User: An arginine on a helix of Mini-ribonuclease 3 sits amid the site this nanobody is modelled against.

Target: MEQNQAPLCDRGQIQMLAYAYMGDALYDAFVRDRLIRRHPGETAHQLHLRAVRVVRCGAQAKTALGILDSLTPQERDIFRRGRNAKSPTVPKNADVGEYRLATGFEALLGYLHLHGNGERLQEILALCEAQGWEDE

Starting nanobody: QVQLAETGGGLVQPGGARTLSCAASESLSNIQLIGWYRQAPGKPRELVAEINRKGWTRYGDSLKGRFTISRDNAANTVNLQMNNLAPEDTALYYCNAEKVEGGRLNEYWGQGTQVTVSS

Structure prediction before any mutation:
């Protein structure tokens, strides 16, 4: 069975795209939590419009590039493998480079979560927020 | 565009040492990740060593302890010191760089330099 990418659980082959699948949800939840706290009087619709601008592939790609120097060698390897994972489809009109960067970013977040590295995950998310989001 | 030029390859006896150098056409401070890959005949290309702008390094799994990567910012080069070379280290060694440009992460490769370890 594949090695070194398996979590503490040793669940066999958790693929990079499955890590990204998880990371997408984690980042979305984090962004929503932060936006609600920053904008306590806004409707869910207004908050949704802000969140979309932060979680879209282009915004995630910019965030990923901004934190590259803060990643450990192992984290950079996970990001690279997620970025290089073959996706069956790229959204129509998406920039392929941005989509791949976003996928690598999400794979890193999912990896940290599934391997029980919650403290490091929160550090990475704080760095992402510190970059500044365009909804501000 | 980043251009990468490798030097230092050649023939080495088993147990010998050799230093490879990769000269970059731009300041290393503009290159997020730079390092070395190798490809032996009939094998896939594999990571040898890489170093980021903070000096954090990563080595290929089978190469720990024998190879050392370093940056020389004044010379604008990245060097690979290879010690205790063995025939299985015979390969074409490539410099590789990753650079953030205009919201993209671009990858650059050198031409490669041959290292041959013969008994």
């Amino acid at each position: 069975m594949e090695q070194n990418q398996a979590p503490l659980c040793d669940r066999g082959q958790i693929q990079m795209l499955a890590y990204a699948y998880m990371g997408d949800a984690l980042y979305d939840a984090f962004v929503r939590d932060r936006l609600i706290r920053r904008h306590p009087g806004e409707t869910a619709h207004q908050l949704h419009l802000r969140a979309v601008r932060v979680v879209r592939c282009g915004a995630q790609a910019k965030t990923a590039l901004g934190i590259l120097d803060s990643l450990t060698p192992q984290e950079r390897d996970i990001f690279r493998r997620g970025r290089n994972a073959k996706s069956p489809t790229v959204p129509k009109n998406a920039d392929v480079g941005e989509y791949r960067l976003a996928t690598g970013f999400e794979a890193l977040l999912g990896y940290l979560h599934l391997h029980g590295n919650g403290e490091r995950l929160q550090e990475i998310l704080a760095l992402c927020e510190a970059q500044g989001w365009e909804d501000e | 565009q980043v251009q990468l030029a490798e030097t230092g390859g050649g023939l080495v006896q088993p147990g010998g040492a050799r230093t490879l150098s990769c000269a970059a056409s731009e300041s290393l401070s503009n290159i997020q990740l730079i390092g070395w890959y190798r490809q032996a005949p009939g094998k896939p290309r594999e990571l040898v060593a890489e170093i980021n702008r903070k000096g954090w390094t990563r080595y290929g799994d089978s190469l720990k302890g024998r190879f050392t990567i370093s940056r020389d910012n004044a010379a604008n080069t990245v060097n690979l010191q290879m010690n205790n070379l063995a025939p299985e280290d015979t390969a074409l060694y490539y410099c590789n760089a990753e650079k953030v440009e205009g919201g993209r992460l671009n990858e650059y490769w050198g031409q490669g330099t041959q290292v041959t370890v013969s008994s």

What surrounds that arginine?

Advisor: Target R76 meets binder L33 and E98, and is flanked by the target's acidic D69 and D77, basic R80, and hydrophobic L65, L68 and L101. Numbering is sequential along each chain, not an antibody scheme. Every structure and outcome here is computed, not measured. Each design alters the best so far, called the parent.

User: Does E98W+G103Y hurt binding?

Advisor: Yes, predicted binding suffers badly. In CDR3, E98 gives up its salt bridge to target R76, while tyrosine replaces a glycine beside target L65 and L101. No reliable placement emerges, and either change could be responsible.

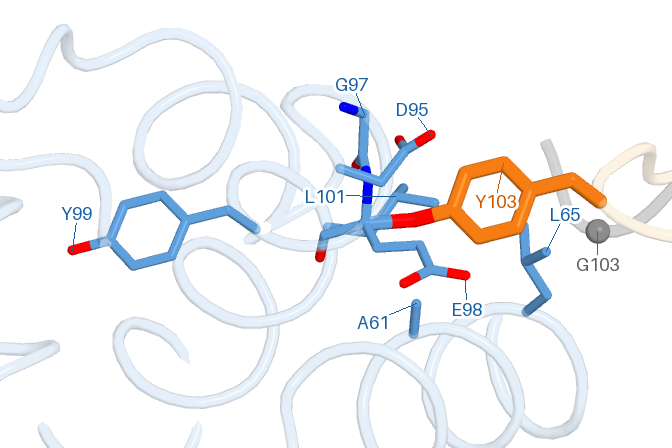
G103Y near target L65 and L101, with the old residue gray, the new orange and the target blue. The close-ups each come from a single predicted structure, whose polar contacts are dashed; the text follows the consensus of the predictions, so the two can differ.

User: Is T57Q+E98S a stronger binder?

Advisor: No, it is predicted to be far weaker, with an uncertain placement. T57 in CDR2 only grazes target P73, so losing the E98 bridge is the likelier cause, though it is not isolated.

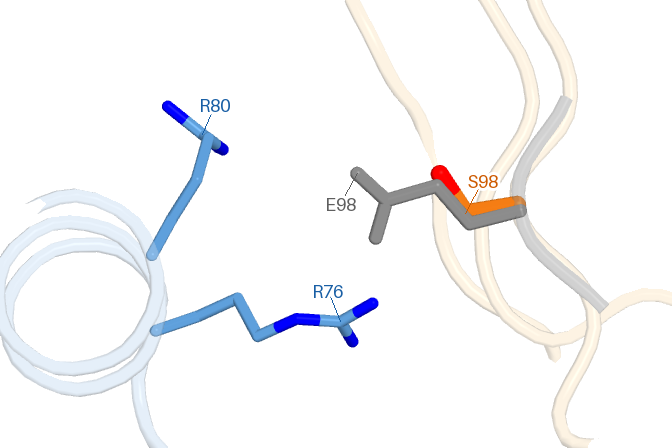
E98S laid onto the parent's pose, near target R76 and R80.

User: Would K54I+T57L be a gain or a loss?

Advisor: A large predicted loss. K54 in CDR2 rests against target D69 and hydrogen-bonds to its backbone. Two greasy side chains may suit this polar edge poorly, but the modelled complex is too uncertain to tell.

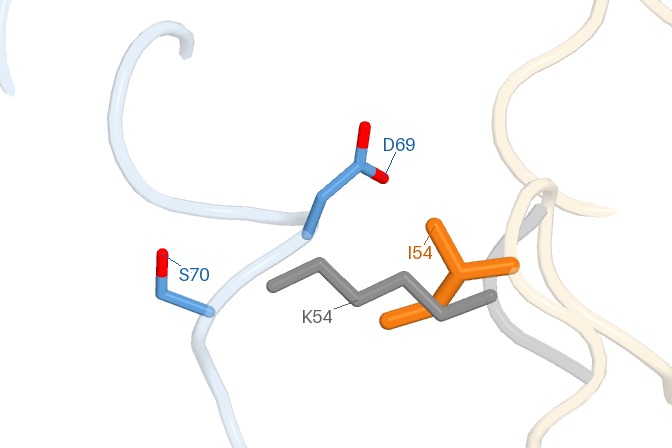
K54I near target D69 and S70.

User: Does E50K+R58Q hurt binding?

Advisor: Yes, severely in the prediction, leaving no dependable pose. In the parent's CDR2, E50 pairs with target R80 and R58 with target D77. Lysine would face a like charge, and glutamine cannot form a salt bridge.

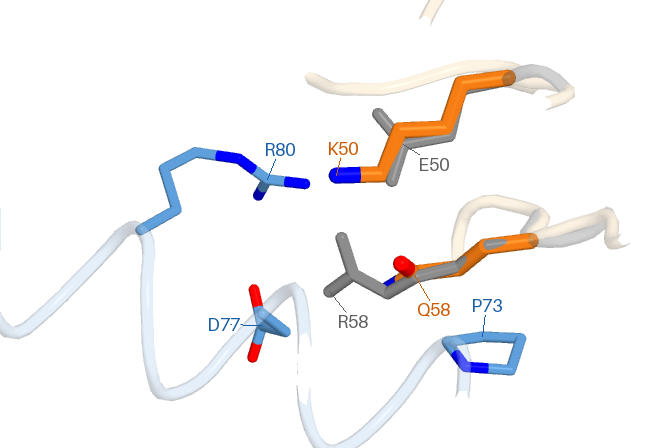
E50K+R58Q laid onto the parent's pose, near target P73, D77 and R80.

User: Is Q32T+V100P a stronger binder?

Advisor: Yes, it is predicted to be stronger and becomes the parent. Q32 in CDR1 hardly reaches the target, whereas threonine nestles against target L68 and hydrogen-bonds to R76. Proline in CDR3 loosens contact with target L65. The contacts point to threonine, but the changes arrive together.

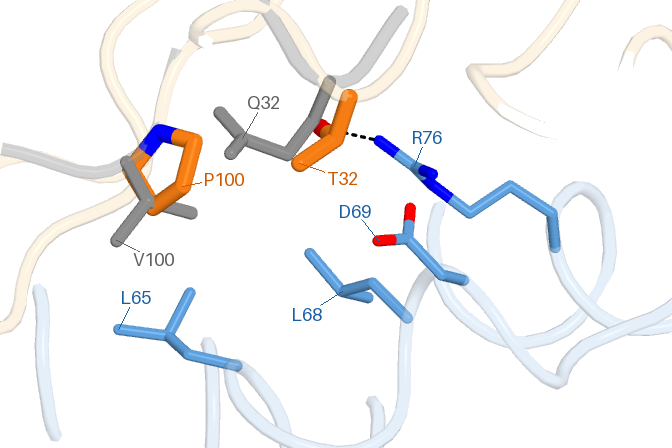
Q32T+V100P near target L65, L68, D69 and R76.

User: Would L33A+G103Y be a gain or a loss?

Advisor: A large computed loss. Alanine in CDR1 gives up most of leucine's packing against target R76. Tyrosine gains contact with the target's K62 and E98, which apparently fails to compensate or brings its own cost.

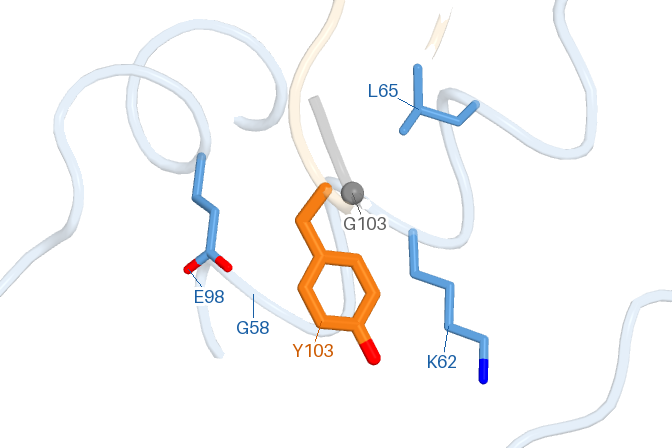
G103Y near target K62, L65 and E98.

User: Does K54D+E98P hurt binding?

Advisor: Yes, expected binding falls sharply, and the binder has no settled position. Aspartate would put negative charge beside target D69. Proline removes the carboxylate that now bridges target R76 and R80, and may distort CDR3.

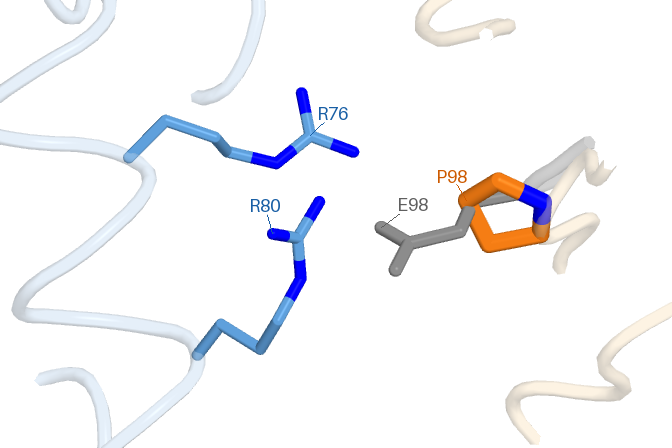
E98P laid onto the parent's pose, near target R76 and R80.

User: Is R58L+L105S a stronger binder?

Advisor: No, it is modelled as much weaker and sits differently. Binder position 58 leaves target P73 and D77 for F79 and R83. In CDR3, position 105 leaves target L65, L68 and L101 for V96. Losing both a salt bridge and a hydrophobic anchor plausibly lets the binder slip.

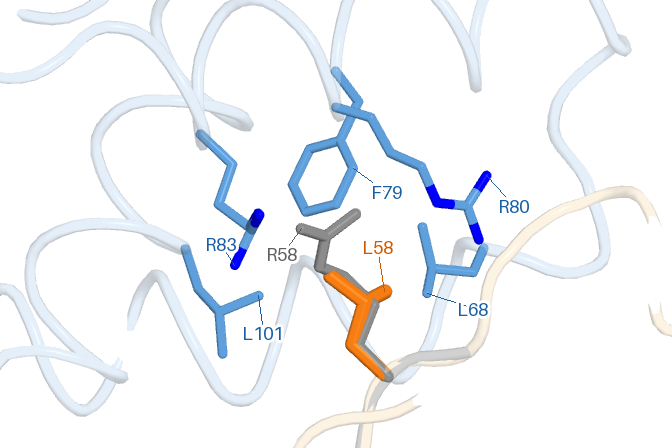
R58L near target F79 and R83, with the parent laid onto the new pose.

User: Would R53K+L105E be a gain or a loss?

Advisor: A heavy predicted loss, without a trustworthy placement. Glutamate would bring charge among the target's leucines, and lysine may not reproduce the salt bridge from R53 in CDR2 to target D69.

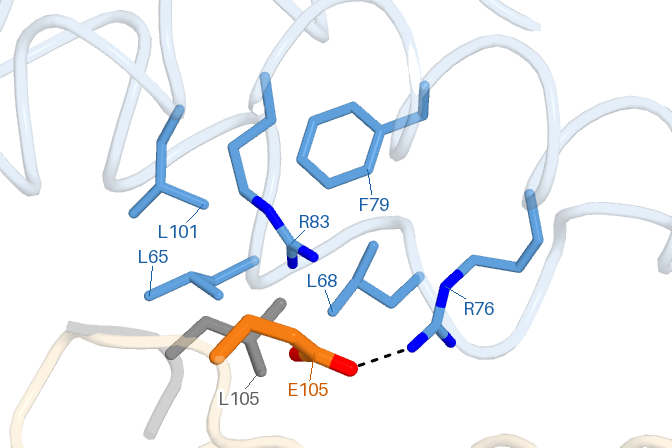
L105E near target L65, L68, R83 and L101.

User: Does N52A+R104H hurt binding?

Advisor: Yes, predicted binding drops greatly and the pose shifts. Position 52 in CDR2 loses its faint contact with target D69 and L71. In CDR3, R104's salt bridge to target D95 gives way to a histidine brushing N84, suggesting that the bridge helps orient the binder.

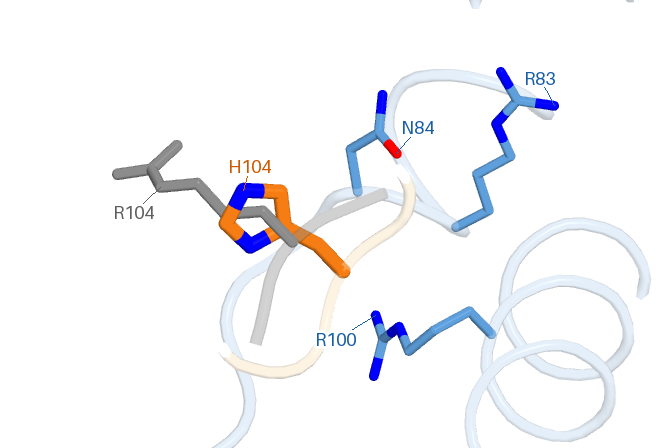
R104H near target R83 and N84, with the parent laid onto the new pose.

User: Is N30G+L33E a stronger binder?

Advisor: No, it is computed to be far weaker. E33 still lies against target R76 and adds a salt bridge to R80, but binder T32 loses its hydrogen bond to R76. Position 30 in CDR1 has no lasting contact either way. The contacts don't fully explain so large a drop.

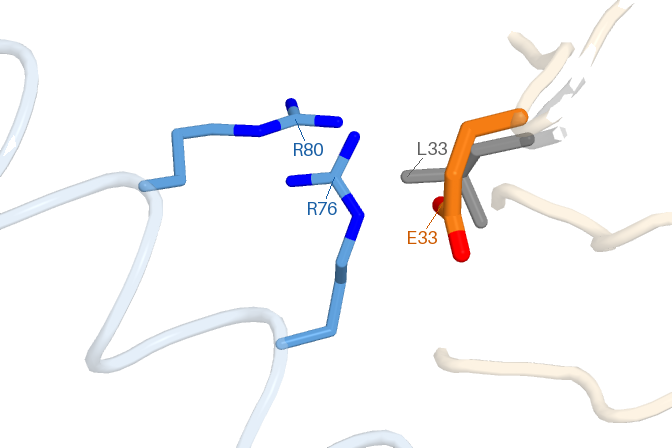
L33E near target R76 and R80.

User: Would W56E+R58K be a gain or a loss?

Advisor: A predicted gain, making this the parent. In CDR2, glutamate keeps tryptophan's contact with target P73 but drops L71 and T72. Lysine stays against target P73 and D77, losing both the salt bridge and arginine's closeness to target R80. Binder T32 and K54 also lose some packing. Relief of charge repulsion may outweigh these losses.

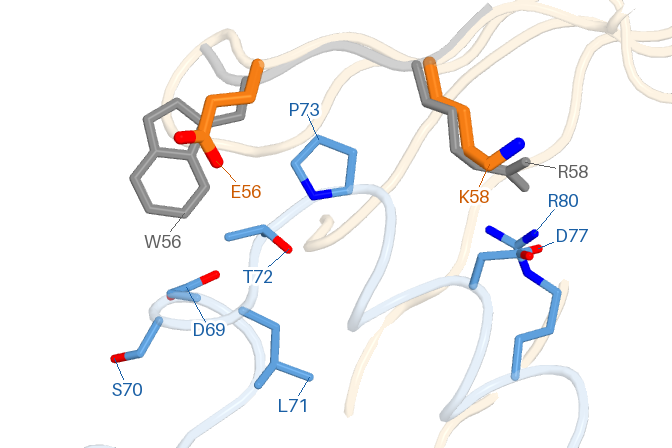
W56E+R58K near target P73, D77 and R80.

User: Does N52M+P100V hurt binding?

Advisor: No, it is predicted to help, and both changes carry forward. Where asparagine skims target L71, methionine lies against D69 and P73. The restored valine regains target L65 as binder L105 lets go of it. Binder T32 now presses against target R76, and binder R53 and K54 against target D69, suggesting a snugger fit.

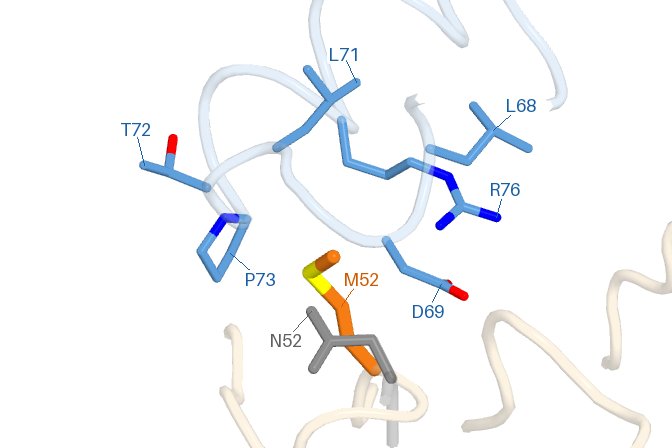
N52M near target D69, L71 and P73.

User: Is M52T+V100W a stronger binder?

Advisor: No, it is expected to be much weaker, with no convincing pose. Threonine may be too short to span target D69 and P73, and tryptophan too bulky for valine's place beside target L65.

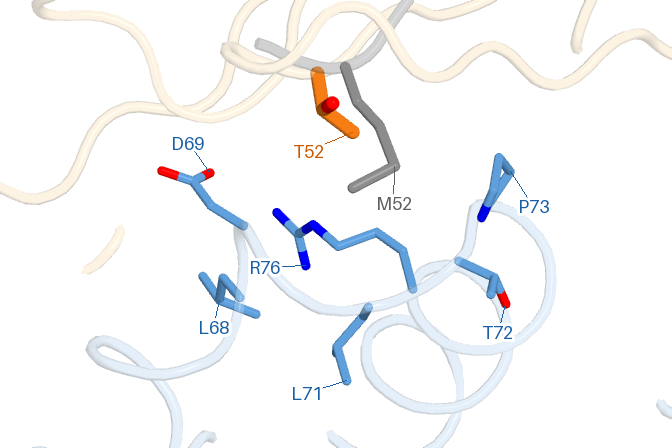
M52T near target D69 and P73.

User: Would R53K+L105A be a gain or a loss?

Advisor: A large modelled loss, with the placement in doubt. Alanine lacks leucine's reach toward target L68, R83 and L101. Every design replacing L105 fares badly, but each carries another change, here one that may weaken the bridge to target D69.

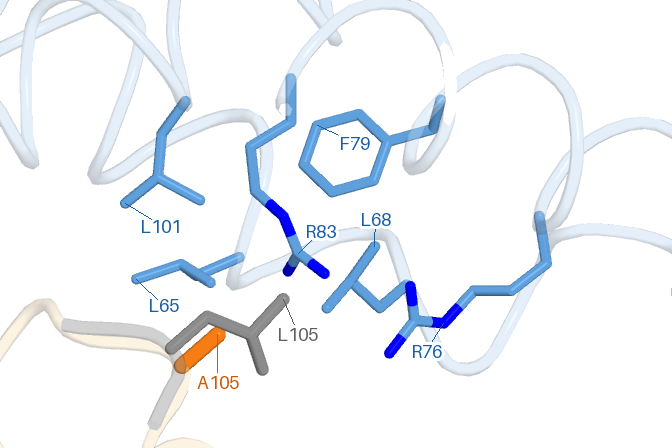
L105A near target L68, R83 and L101.

User: Does E56Q+E101S hurt binding?

Advisor: No, predicted binding is essentially unchanged, and the parent stays. Glutamine meets target P73 as glutamate does, and binder position 101 in CDR3 makes no consistent contact before or after. Neither charge appears necessary.

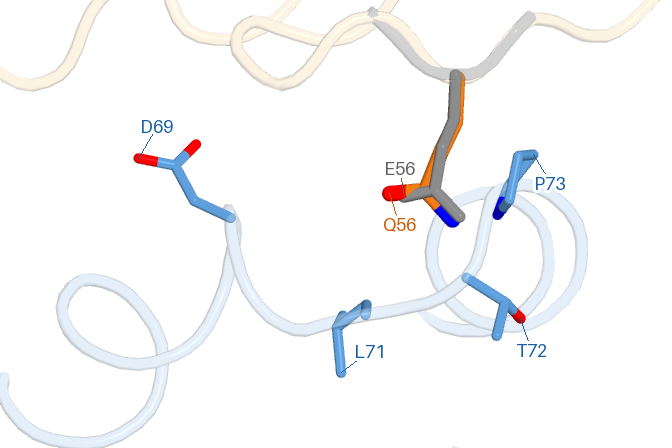
E56Q near target T72 and P73.

User: Which design is best overall?

Advisor: The one carrying Q32T+N52M+W56E+R58K. It is predicted to bind far better than the start, with a confidently modelled interface.

Final nanobody: QVQLAETGGGLVQPGGARTLSCAASESLSNITLIGWYRQAPGKPRELVAEIMRKGETKYGDSLKGRFTISRDNAANTVNLQMNNLAPEDTALYYCNAEKVEGGRLNEYWGQGTQVTVSS

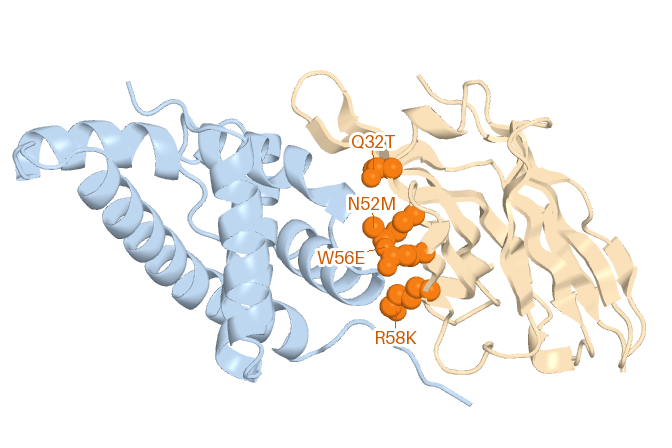
The final complex, with the target pale blue, the binder pale orange and the changed side chains as orange spheres.

User: What does this target want from a binder?

Advisor: The predictions favor surrounding target R76 with a small hydrogen-bonding side chain at binder position 32, leucine at 33 and glutamate at 98. They favor complementary charges nearby: binder E50 for target R80, binder R53 and K54 for target D69, and binder R104 for target D95.

Binder V100 and L105 supply medium-sized hydrophobic groups for the target's leucine patch. Around target P73, the favored binder has a flexible methionine at 52, glutamate or glutamine at 56, and lysine at 58.

The predictions disfavor removing the binder's acids at 50 and 98, shrinking or charging its leucines at 33 and 105, and putting bulky aromatics at 100 or 103. Because the changes come in pairs, each single-position preference remains an inference.